# Reading an antibody interface with a DUF302 protein

The target is a DUF302 domain-containing protein from Caldilineaceae: MDVASFIEETLLGLAGIPQIVDSMVNVEGPVADGFGFVDDALYLRFYFNERTGTTAFALIQSDERVWGIDCDNRRGWHLHPVDAAQRHEPSDPKTIGEIMGLIAAALEAIVSSAS

The starting binder is an antibody Fv: VH: EVQLVQSGAEVKKPGASVKVSCKASGYTFTINNIYWVRQAPGQGLEWIGEIIPEFDVTNFNEKFKSRATLTVDTSTSTAYLELSSLRSEDTAVYYCARLLPRQYWGQGTLVTVSS VL: DIQMTQSPSSLSASVGDRVTITCKASQNIYISLAWFQQKPGKAPKGLIYSASKLLSGVPSRFSGSGSGTDFTLTISSLQPEDFATYYCQQLFNNPFTFGQGTKVEIK

The two are predicted to dock like this:
Amino acid sequence: MDVASFIEETLLGLAGIPQIVDSMVNVEGPVADGFGFVDDALYLRFYFNERTGTTAFALIQSDERVWGIDCDNRRGWHLHPVDAAQRHEPSDPKTIGEIMGLIAAALEAIVSSAS
Amino acid sequence: EVQLVQSGAEVKKPGASVKVSCKASGYTFTINNIYWVRQAPGQGLEWIGEIIPEFDVTNFNEKFKSRATLTVDTSTSTAYLELSSLRSEDTAVYYCARLLPRQYWGQGTLVTVSS
Amino acid sequence: DIQMTQSPSSLSASVGDRVTITCKASQNIYISLAWFQQKPGKAPKGLIYSASKLLSGVPSRFSGSGSGTDFTLTISSLQPEDFATYYCQQLFNNPFTFGQGTKVEIK
């Protein structure tokens, strides 16, 4: 997967998540780094490096990671669940579409409990 | 809340190196890039580079790439800029910052290069 | 490199005035633009992110607009604490370049 395909699939997936009202992407050669905003305190950060395959998605609430899923060369795919975001739980490989579903579910849990 | 606290002022001779520290608090250190920016006296601002703490990945302005080193110590939530082969035109205030998605700036570190 | 050009380089204004500062990018940066304020001897202070969004704690008299290449910072009613230098910065592509600044002075 290259940077252009990652951006396209990710932005398309974010457009299907009703809590995400805006997005921003930075491109630096083989790297995409971006954001999907829910509000001033809650946002998604995403990162992809096409050279290494490193992939990360994190939900940030009040400057703390409250959920995440990522893959790097050292640890493979792993999850930071909503109720234990500091933990590294092994995970199966995920497509961008599957990750968008996980993000939507995590956002639903976070937004509902905050209200 | 979010704070970036830098090391104190430095006086250096031409040809020396300087290492500036930036201690972060009030957020999950690994979730956002740390940026380094400098401002020469009476001049505008200049982006030096960035480090992505979770992946230990650096991106540089080409102007500085041969002389600048960016590192992090995640155990102390501290980022470092080292600039080598100092010249008098490197005299500036050096800032660390989080720039994305929102700006938080360190207080600055004056580095004076004089013979 | 993306060049960021601010206009004017300086202006003189009175308390209560409406102040408009422009920033022009040499290429499309979409909405990846920030505005910040700097007073002499102080660190920069963020005002606007994503071209138009206010940072928390920034007074509502500050507003940003624009997309693509042309951006505007507006101060609707200038206050004594607003006399400072204002910078734009593009955050779209490496190197993340700055405008040259706009100094807002007492008339």
């Amino acid at each position: 997967m290259d940077v252009a395909s990652f951006i396209e699939e990710t932005l398309l997936g974010l457009a299907g998540i009703p809590q995400i009202v805006d997005s921003m992407v930075n491109v630096e050669g083989p790297v995409a780094d971006g954001f999907g905003f829910v509000d001033d305190a809650l946002y998604l950060r995403f990162y992809f490096n096409e050279r290494t395959g490193t992939t990360a998605f994190a939900l940030i609430q009040s400057d703390e990671r409250v959920w995440g899923i990522d893959c790097d060369n050292r640890r493979g795919w792993h999850l930071h669940p909503v109720d234990a975001a500091q933990r590294h739980e092994p995970s199966d490989p995920k497509t961008i579409g599957e990750i968008m579903g996980l993000i939507a579910a995590a956002l639903e849990a976070i937004v509902s409990s905050a209200s | 809340e979010v704070q970036l606290v830098q090391s104190g002022a430095e006086v250096k001779k031409p040809g020396a190196s300087v290492k500036v520290s930036c201690k972060a608090s009030g957020y999950t250190f690994t979730i956002n890039n740390i940026y380094w920016v400098r401002q020469a006296p009476g001049q505008g601002l200049e982006w030096i580079g960035e480090i992505i703490p979770e992946f230990d990945v650096t991106n540089f302005n080409e102007k500085f790439k041969s002389r600048a080193t960016l590192t992090v110590d995640t155990s102390t939530s501290t980022a470092y800029l080292e600039l080598s082969s100092l010249r008098s035109e490197d005299t500036a205030v050096y800032y660390c910052a989080r720039l994305l998605p929102r700006q938080y700036w360190g207080q600055g570190t004056l580095v004076t290069v004089s013979s | 490199d993306i060049q960021m050009t601010q206009s004017p380089s300086s202006l003189s204004a009175s308390v209560g005035d409406r102040v408009t500062i422009t920033c022009k990018a040499s290429q499309n940066i979409y909405i990846s633009l920030a505005w910040f304020q700097q007073k002499p001897g102080k660190a920069p202070k963020g005002l606007i992110y994503s071209a138009s969004k206010l940072l928390s704690g920034v007074p509502s008299r500050f507003s940003g607009s624009g997309s693509g290449t042309d951006f505007t910072l507006t101060i609707s009613s200038l206050q004594p604490e607003d006399f400072a230098t204002y910078y734009c910065q593009q955050l779209f592509n490496n190197p993340f370049t700055f405008g040259q600044g706009t100094k807002v002075e007492i008339k």

The site is mostly β-strand. It combines hydrophobic side chains, including Met24, Phe35, Phe37 and Ile60, with acidic ones such as Asp22, Glu28 and Asp33, the basic Arg45 and Arg65, and loops carrying Asp40 and Asp63.

Binder residues are prefixed H: for the heavy chain and L: for the light, and are numbered sequentially along each chain. Target residues have no prefix. All structures here are computed, and effects on binding are estimated from those models rather than measured. Each trial modifies the template, meaning the best design so far.

## 1. H:Phe55 to Tyr

H:Phe55, in CDR-H2, rests against Tyr47, Thr54 and Ala56. Adding a hydroxyl leaves predicted affinity about the same, and the starting design remains the template. The tyrosine keeps Thr54 and Ala56 while trading Tyr47 for Asp72, apparently an even exchange.

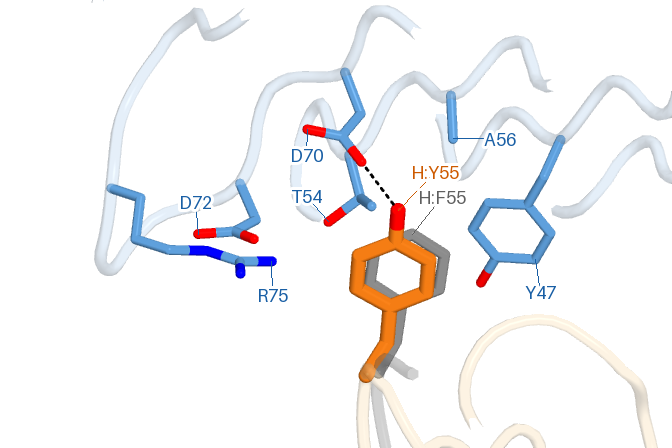
H:Phe55 to Tyr beside Tyr47, Thr54, Ala56 and Asp72, with the old side chain gray, the new one orange and target residues blue. Here and below, any dashes link polar atoms that lie close in one sampled model; the text follows the consensus of the predictions, so the two can differ.

## 2. H:Tyr27 to Phe

This mutation removes the hydroxyl from a CDR-H1 ring that lies against Asp63. Predicted binding is essentially unchanged, so the tyrosine stays. Phenylalanine makes the same contact, suggesting that the ring is sufficient. Contacts gained elsewhere, including a salt bridge from H:Arg102 to Asp63, bring no evident benefit.

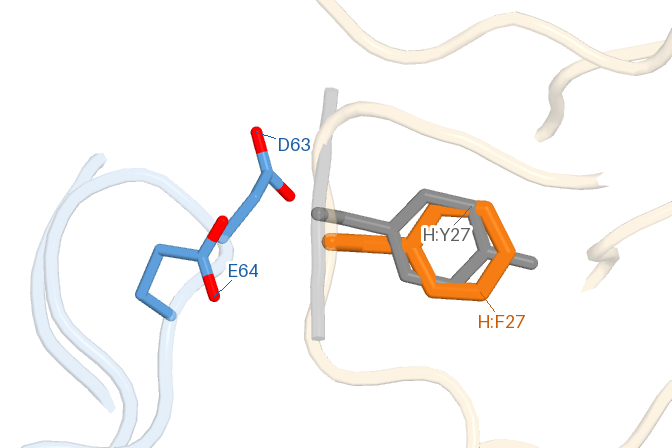
H:Tyr27 to Phe near Asp63 and Glu64.

## 3. L:Ile31 to Asn and L:Lys53 to Arg

L:Ile31 in CDR-L1 only grazes Asp22 and Ser23, while L:Lys53 in CDR-L2 forms a salt bridge with Asp22. With both replaced, predicted affinity increases, and this design becomes the template.

L:Asn31 hydrogen-bonds to the Ser23 backbone, and L:Arg53 preserves the salt bridge. L:Ser32 gains contact with Met24, though L:Tyr49 loses a hydrogen bond to Asp40. Replacing a loosely placed hydrocarbon with a hydrogen-bonding amide plausibly helps, but the two mutations' contributions cannot be separated.

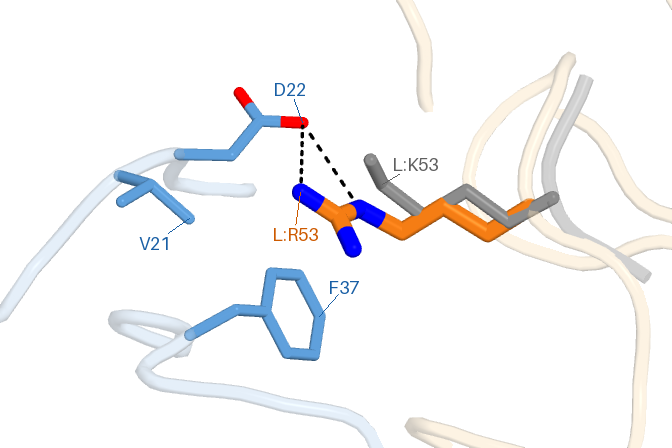
L:Lys53 to Arg with Val21, Asp22 and Phe37.

## 4. H:Glu54 to Arg and H:Pro101 to Tyr

H:Glu54 in CDR-H2 pairs with Arg65 but also sits near the like charge of Asp70. H:Pro101 in CDR-H3 nestles among Phe35, Phe37 and Tyr43. The double mutation is predicted to impair binding severely and is dropped.

The variant cannot be placed reliably on the target, so its contacts are unknown. Repulsion from Arg65 and crowding of the aromatic cluster are both possible.

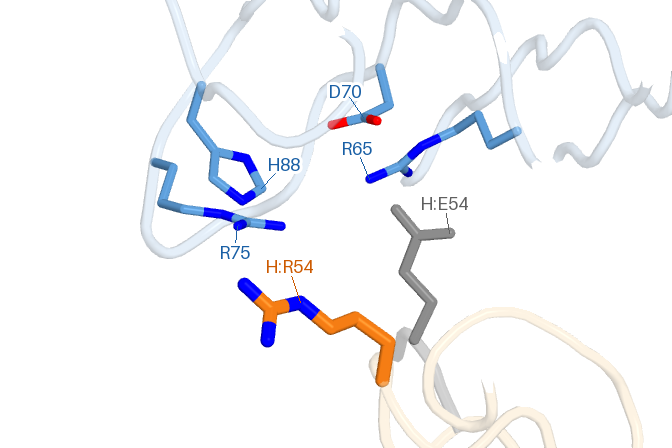
H:Glu54 to Arg, overlaid on the template's pose, near Arg65 and Asp70.

## 5. H:Arg102 to Tyr and L:Ser32 to Leu

H:Arg102 in CDR-H3 hydrogen-bonds to the Asp40 backbone. L:Ser32 in CDR-L1 touches Met24 and bonds to the Val25 backbone. Predicted affinity decreases sharply, and neither mutation is kept.

The tyrosine retains the Asp40 bond and reaches Tyr43. The leucine still touches Met24, but the Val25 bond goes, as does the one from L:Asn31 to Ser23. Either bulk in CDR-L1 or the loss of positive charge near the acidic loop could be responsible.

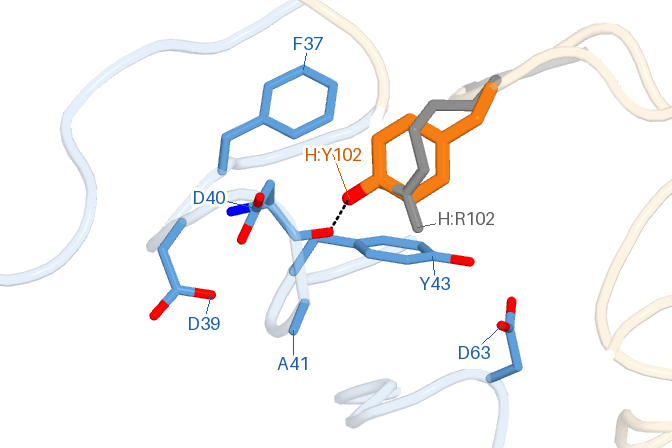
H:Arg102 to Tyr among Phe37, Asp40, Tyr43 and Asp63.

## 6. L:Asn94 to Phe

L:Asn94, in CDR-L3, lies against Glu28 and hydrogen-bonds to it. Phenylalanine here is predicted to improve binding greatly, and it joins the mutations from trial 3 in the template.

The new residue lies across Asn26 and Glu28 and bonds to Glu28 through its backbone. L:Asn93 gains hydrogen bonds to Glu28 and the Val27 backbone, and L:Leu91 meets Met24 as L:Ser32 eases away. The ring probably covers more surface and helps seat the whole loop along this strand.

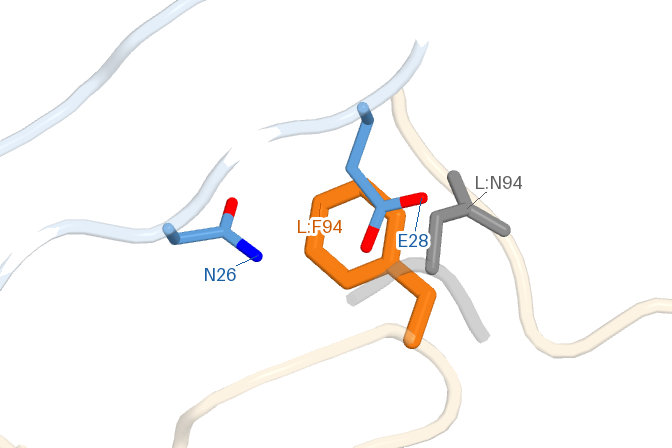
L:Asn94 to Phe alongside Asn26 and Glu28.

## 7. L:Phe96 to Trp

L:Phe96, further along CDR-L3, contacts Asn26. Enlarging the ring causes a large decrease in predicted affinity, so the template stands. Tryptophan still reaches Asn26, but L:Asn31 and L:Asn93 lose their bonds to the backbone of Ser23 and Val27, respectively. The indole may be nudging the light chain off the strand.

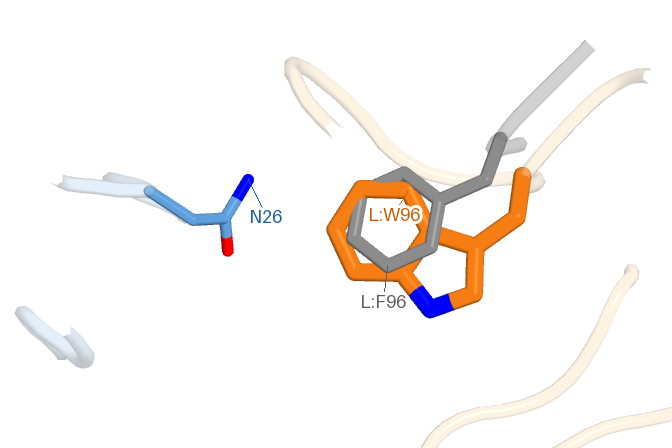
L:Phe96 to Trp next to Asn26.

## 8. H:Phe55 to Tyr and L:Phe96 to Trp

In the template, the heavy-chain ring contacts Tyr47, Thr54 and Ala56, and the light-chain ring contacts Asn26. Together the mutations are predicted to impair binding strongly, and both are discarded.

The new rings keep those partners, but hydrogen bonds from L:Phe92 to Asn26 and L:Asn93 to Glu28 disappear. Given trials 1 and 7, tryptophan is the likelier cause.

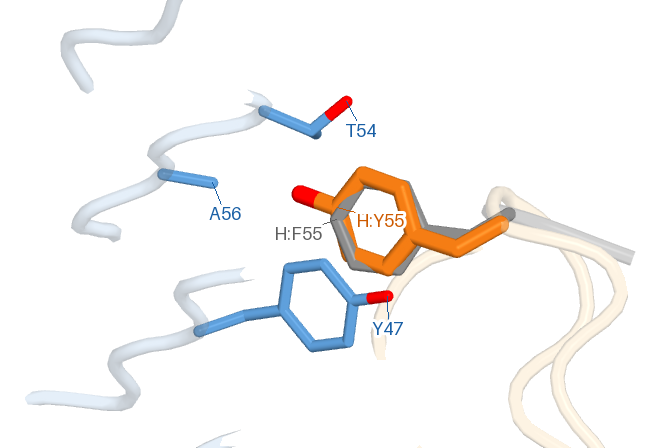
H:Phe55 to Tyr with Tyr47, Thr54 and Ala56.

## 9. H:Ile52 to Asp

H:Ile52 in CDR-H2 makes only glancing contact with Asp33, Arg45 and Tyr47. Predicted affinity decreases steeply with aspartate, and isoleucine is retained.

The carboxylate forms a salt bridge with Arg45, but H:Asn33 loses its hydrogen bonds to the target's Asp33 and Arg45. The new charge seems to disrupt an existing polar network, and Asp33 may also repel it.

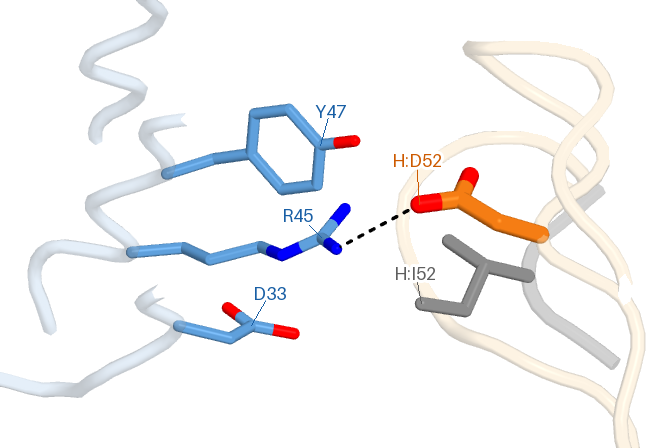
H:Ile52 to Asp near Asp33, Arg45 and Tyr47.

## 10. H:Phe55 to Tyr

The mutation from trial 1 now appears alone on the current template, where H:Phe55 still meets Tyr47, Thr54 and Ala56. Predicted affinity holds roughly steady, and the template is unchanged. Tyrosine keeps the same partners, so the hydroxyl looks tolerated, which further implicates tryptophan in trial 8.

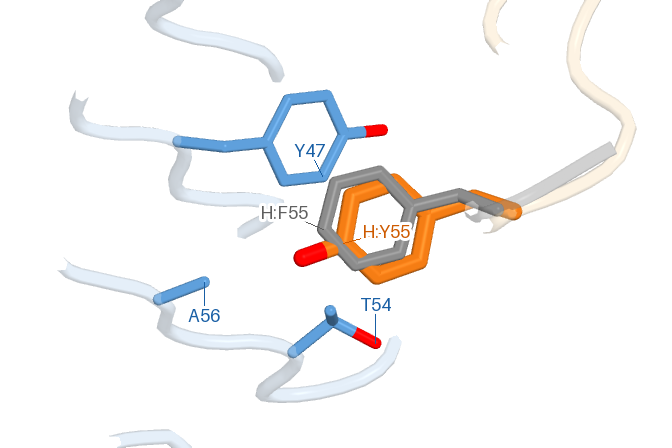
H:Phe55 to Tyr against Tyr47, Thr54 and Ala56.

## 11. H:Ile52 to Leu and H:Leu100 to Phe

H:Ile52 skims Asp33, Arg45 and Tyr47, while H:Leu100 in CDR-H3 sits against Met24 and Phe35. This pair of hydrophobic substitutions is predicted to impair binding and is not carried forward.

H:Leu52 settles against Tyr47 and H:Phe100 adds Phe37 to its partners. However, H:Asn33 loses its bond to Asp33, and L:Leu91 loses Met24. Either new shape could be gaining contact at a neighbour's expense.

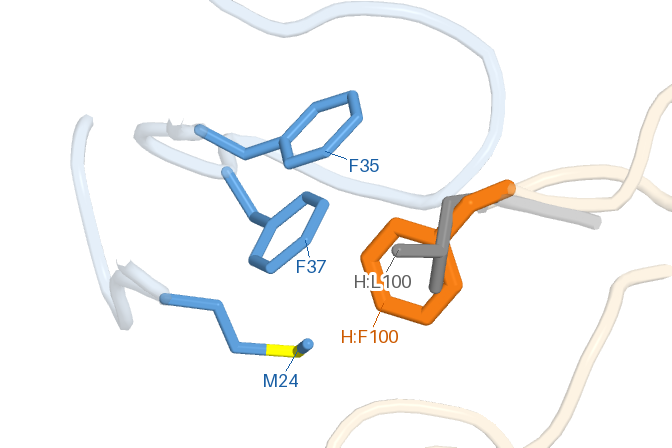
H:Leu100 to Phe amid Met24, Phe35 and Phe37.

## 12. H:Asn32 to His

H:Asn32 in CDR-H1 hydrogen-bonds to Tyr43. With histidine, predicted affinity decreases greatly, so asparagine stays.

The imidazole leans against Ile60 and makes no bond to Tyr43, while H:Pro101 and H:Arg102 lose close packing with Asp40. A salt bridge gained between H:Glu54 and Arg65 does not compensate. The small amide probably has a geometry that the ring cannot reproduce.

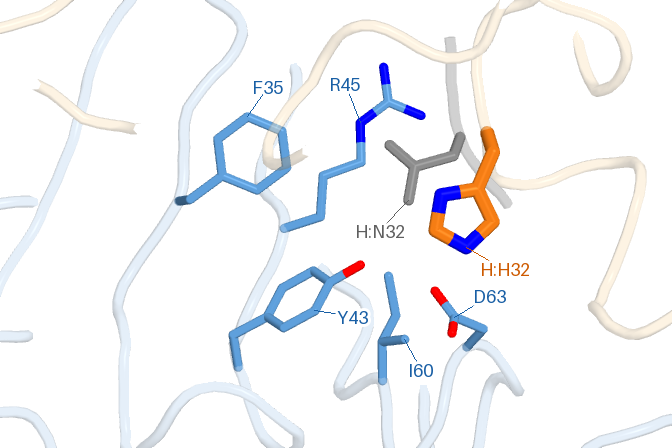
H:Asn32 to His with Phe35, Tyr43, Arg45 and Ile60.

## 13. L:Ser32 to Ile

In the current template, L:Ser32 only brushes Met24 and Val25. Isoleucine is predicted to impair binding severely and is not adopted.

It makes firmer contact with Met24, but L:Leu91 loses its own, and the bonds from L:Asn31 to Ser23 and L:Phe92 to Asn26 vanish. As leucine also suggests in trial 5, there appears to be little room here.

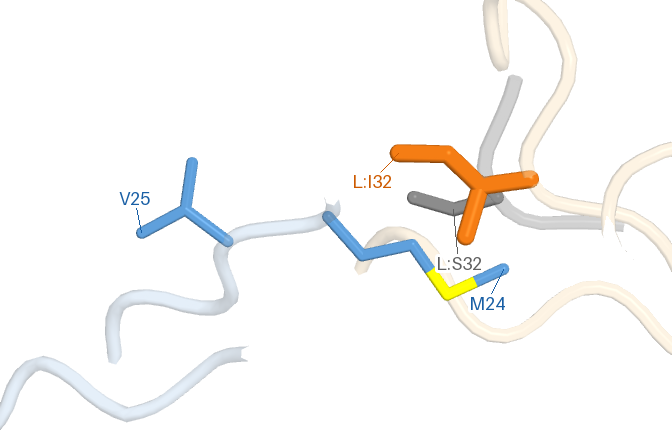
L:Ser32 to Ile beside Met24 and Val25.

## 14. L:Ser56 to Arg

L:Ser56 in CDR-L2 hydrogen-bonds to Asp40 through both backbone and side chain. Predicted affinity decreases with arginine, leaving the template as it is. The backbone bond survives, and a salt bridge replaces the hydroxyl's bond. A long, flexible side chain may cost more to order and desolvate than the charge pair repays.

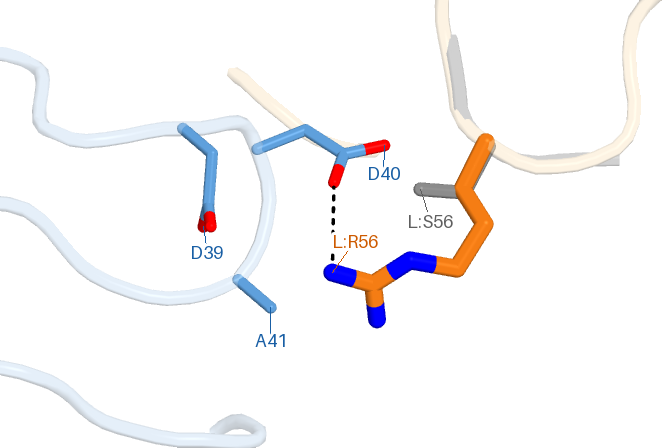
L:Ser56 to Arg by Asp39, Asp40 and Ala41.

## 15. H:Asn32 to His and L:Phe96 to Trp

This trial replaces both the amide bonded to Tyr43 and the ring touching Asn26. The result is a large decrease in predicted affinity, and neither is kept. Histidine again exchanges Tyr43 for Ile60, tryptophan scarcely reaches Asn26, and L:Asn93 loses its bond to Glu28. Each mutation is unfavorable alone, so both probably contribute.

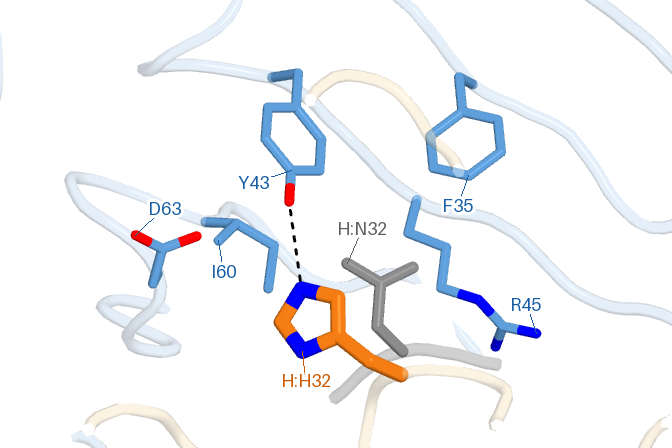
H:Asn32 to His near Tyr43, Ile60 and Asp63.

## 16. H:Ile31 to Asp and L:Phe96 to Trp

H:Ile31 in CDR-H1 lies against Ile60 and Asp63, and L:Phe96 against Asn26. The combination is predicted to impair binding greatly, so the template stands.

Aspartate keeps Ile60 and engages Arg65 through a salt bridge and a bond to its backbone. Tryptophan hydrogen-bonds to Asn26, yet neighbouring light-chain bonds to Ser23, Asn26 and Val27 are lost. That resembles the other tryptophan variants and leaves the aspartate's own effect unknown.

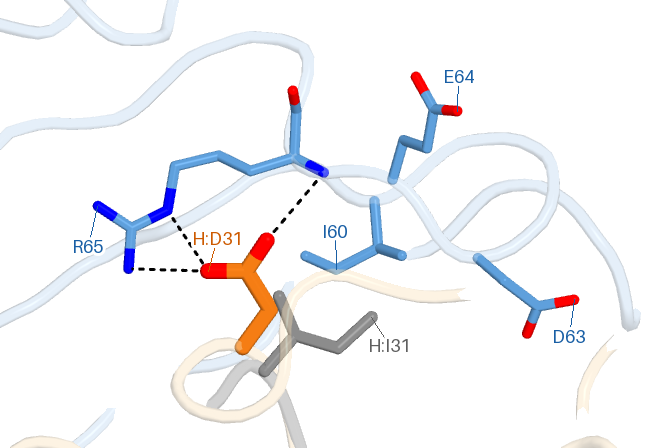
H:Ile31 to Asp with Ile60, Asp63, Glu64 and Arg65.

## 17. L:Arg53 to Ala

L:Arg53 lies along Val21 and Asp22, bonding to the backbone of the first and forming a salt bridge with the second. On truncation to alanine, predicted affinity decreases, and arginine is kept. Alanine has no persistent contact with the target, which suggests that the long cationic side chain contributes, though it does not establish that arginine beats lysine.

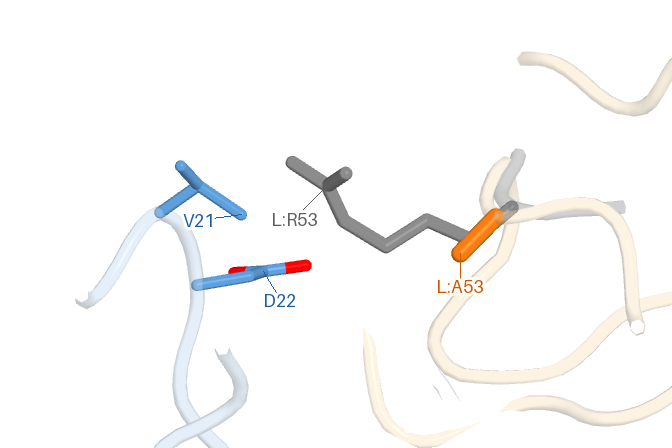
L:Arg53 to Ala opposite Val21 and Asp22.

## 18. H:Leu100 to Val

H:Leu100 contacts Met24 and Phe35. Shortening it makes no appreciable difference to predicted binding, and leucine remains. Valine keeps Phe35 and swaps Met24 for Phe37, so this hydrophobic patch seems to accept either aliphatic shape.

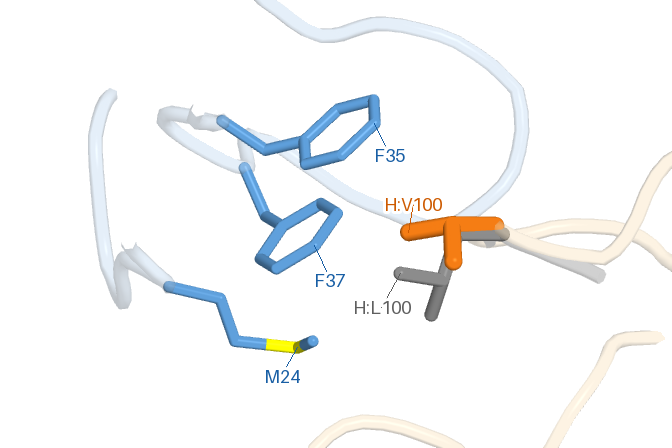
H:Leu100 to Val with Met24, Phe35 and Phe37.

## The resulting design and what the target favors

The best design is the template from trial 6, carrying L:Ile31 to Asn, L:Lys53 to Arg and L:Asn94 to Phe. Its interface is confidently modelled, and its predicted affinity is much higher than that of the starting design.

Its sequence is: VH: EVQLVQSGAEVKKPGASVKVSCKASGYTFTINNIYWVRQAPGQGLEWIGEIIPEFDVTNFNEKFKSRATLTVDTSTSTAYLELSSLRSEDTAVYYCARLLPRQYWGQGTLVTVSS VL: DIQMTQSPSSLSASVGDRVTITCKASQNIYNSLAWFQQKPGKAPKGLIYSASRLLSGVPSRFSGSGSGTDFTLTISSLQPEDFATYYCQQLFNFPFTFGQGTKVEIK

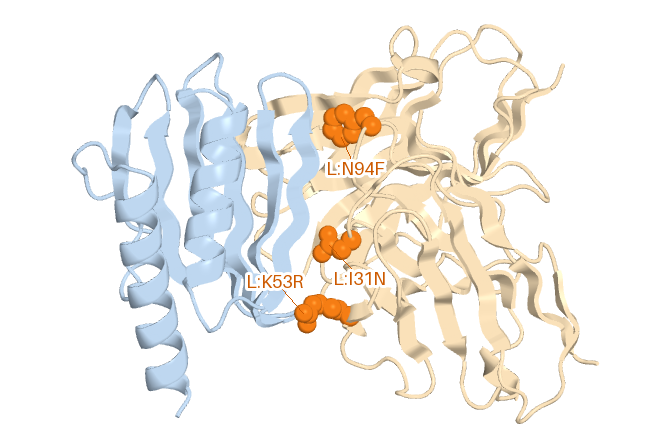
The whole final complex, with the target pale blue, the binder pale orange and the mutated side chains as orange spheres.

The predictions favor a light chain that closely follows the target from Val21 to Glu28. That means a long cation at L:53 for Asp22, an amide at L:31 for the Ser23 backbone (tested only together with L:Arg53), and above all phenylalanine at L:94 across Asn26 and Glu28. A small serine at L:32 and phenylalanine at L:96 appear to preserve the hydrogen bonds along this stretch, while serine at L:56 suits Asp40.

On the heavy chain, they favor asparagine at H:32 for Tyr43 and an uncharged residue at H:52 that leaves H:Asn33 bonded to Asp33 and Arg45. Leucine or valine serves at H:100, and phenylalanine or tyrosine at H:27 and H:55. H:Pro101 covers Phe37 and Tyr43, and H:Arg98 and H:Arg102 pair with Asp63 and Asp40, though no trial isolates their contributions.

The models argue against bulk at L:32, tryptophan at L:96, histidine at H:32, aspartate at H:52 and arginine at L:56. On this surface, they tend to disfavor even a new salt bridge or hydrophobic contact when it comes at the cost of established hydrogen bonds.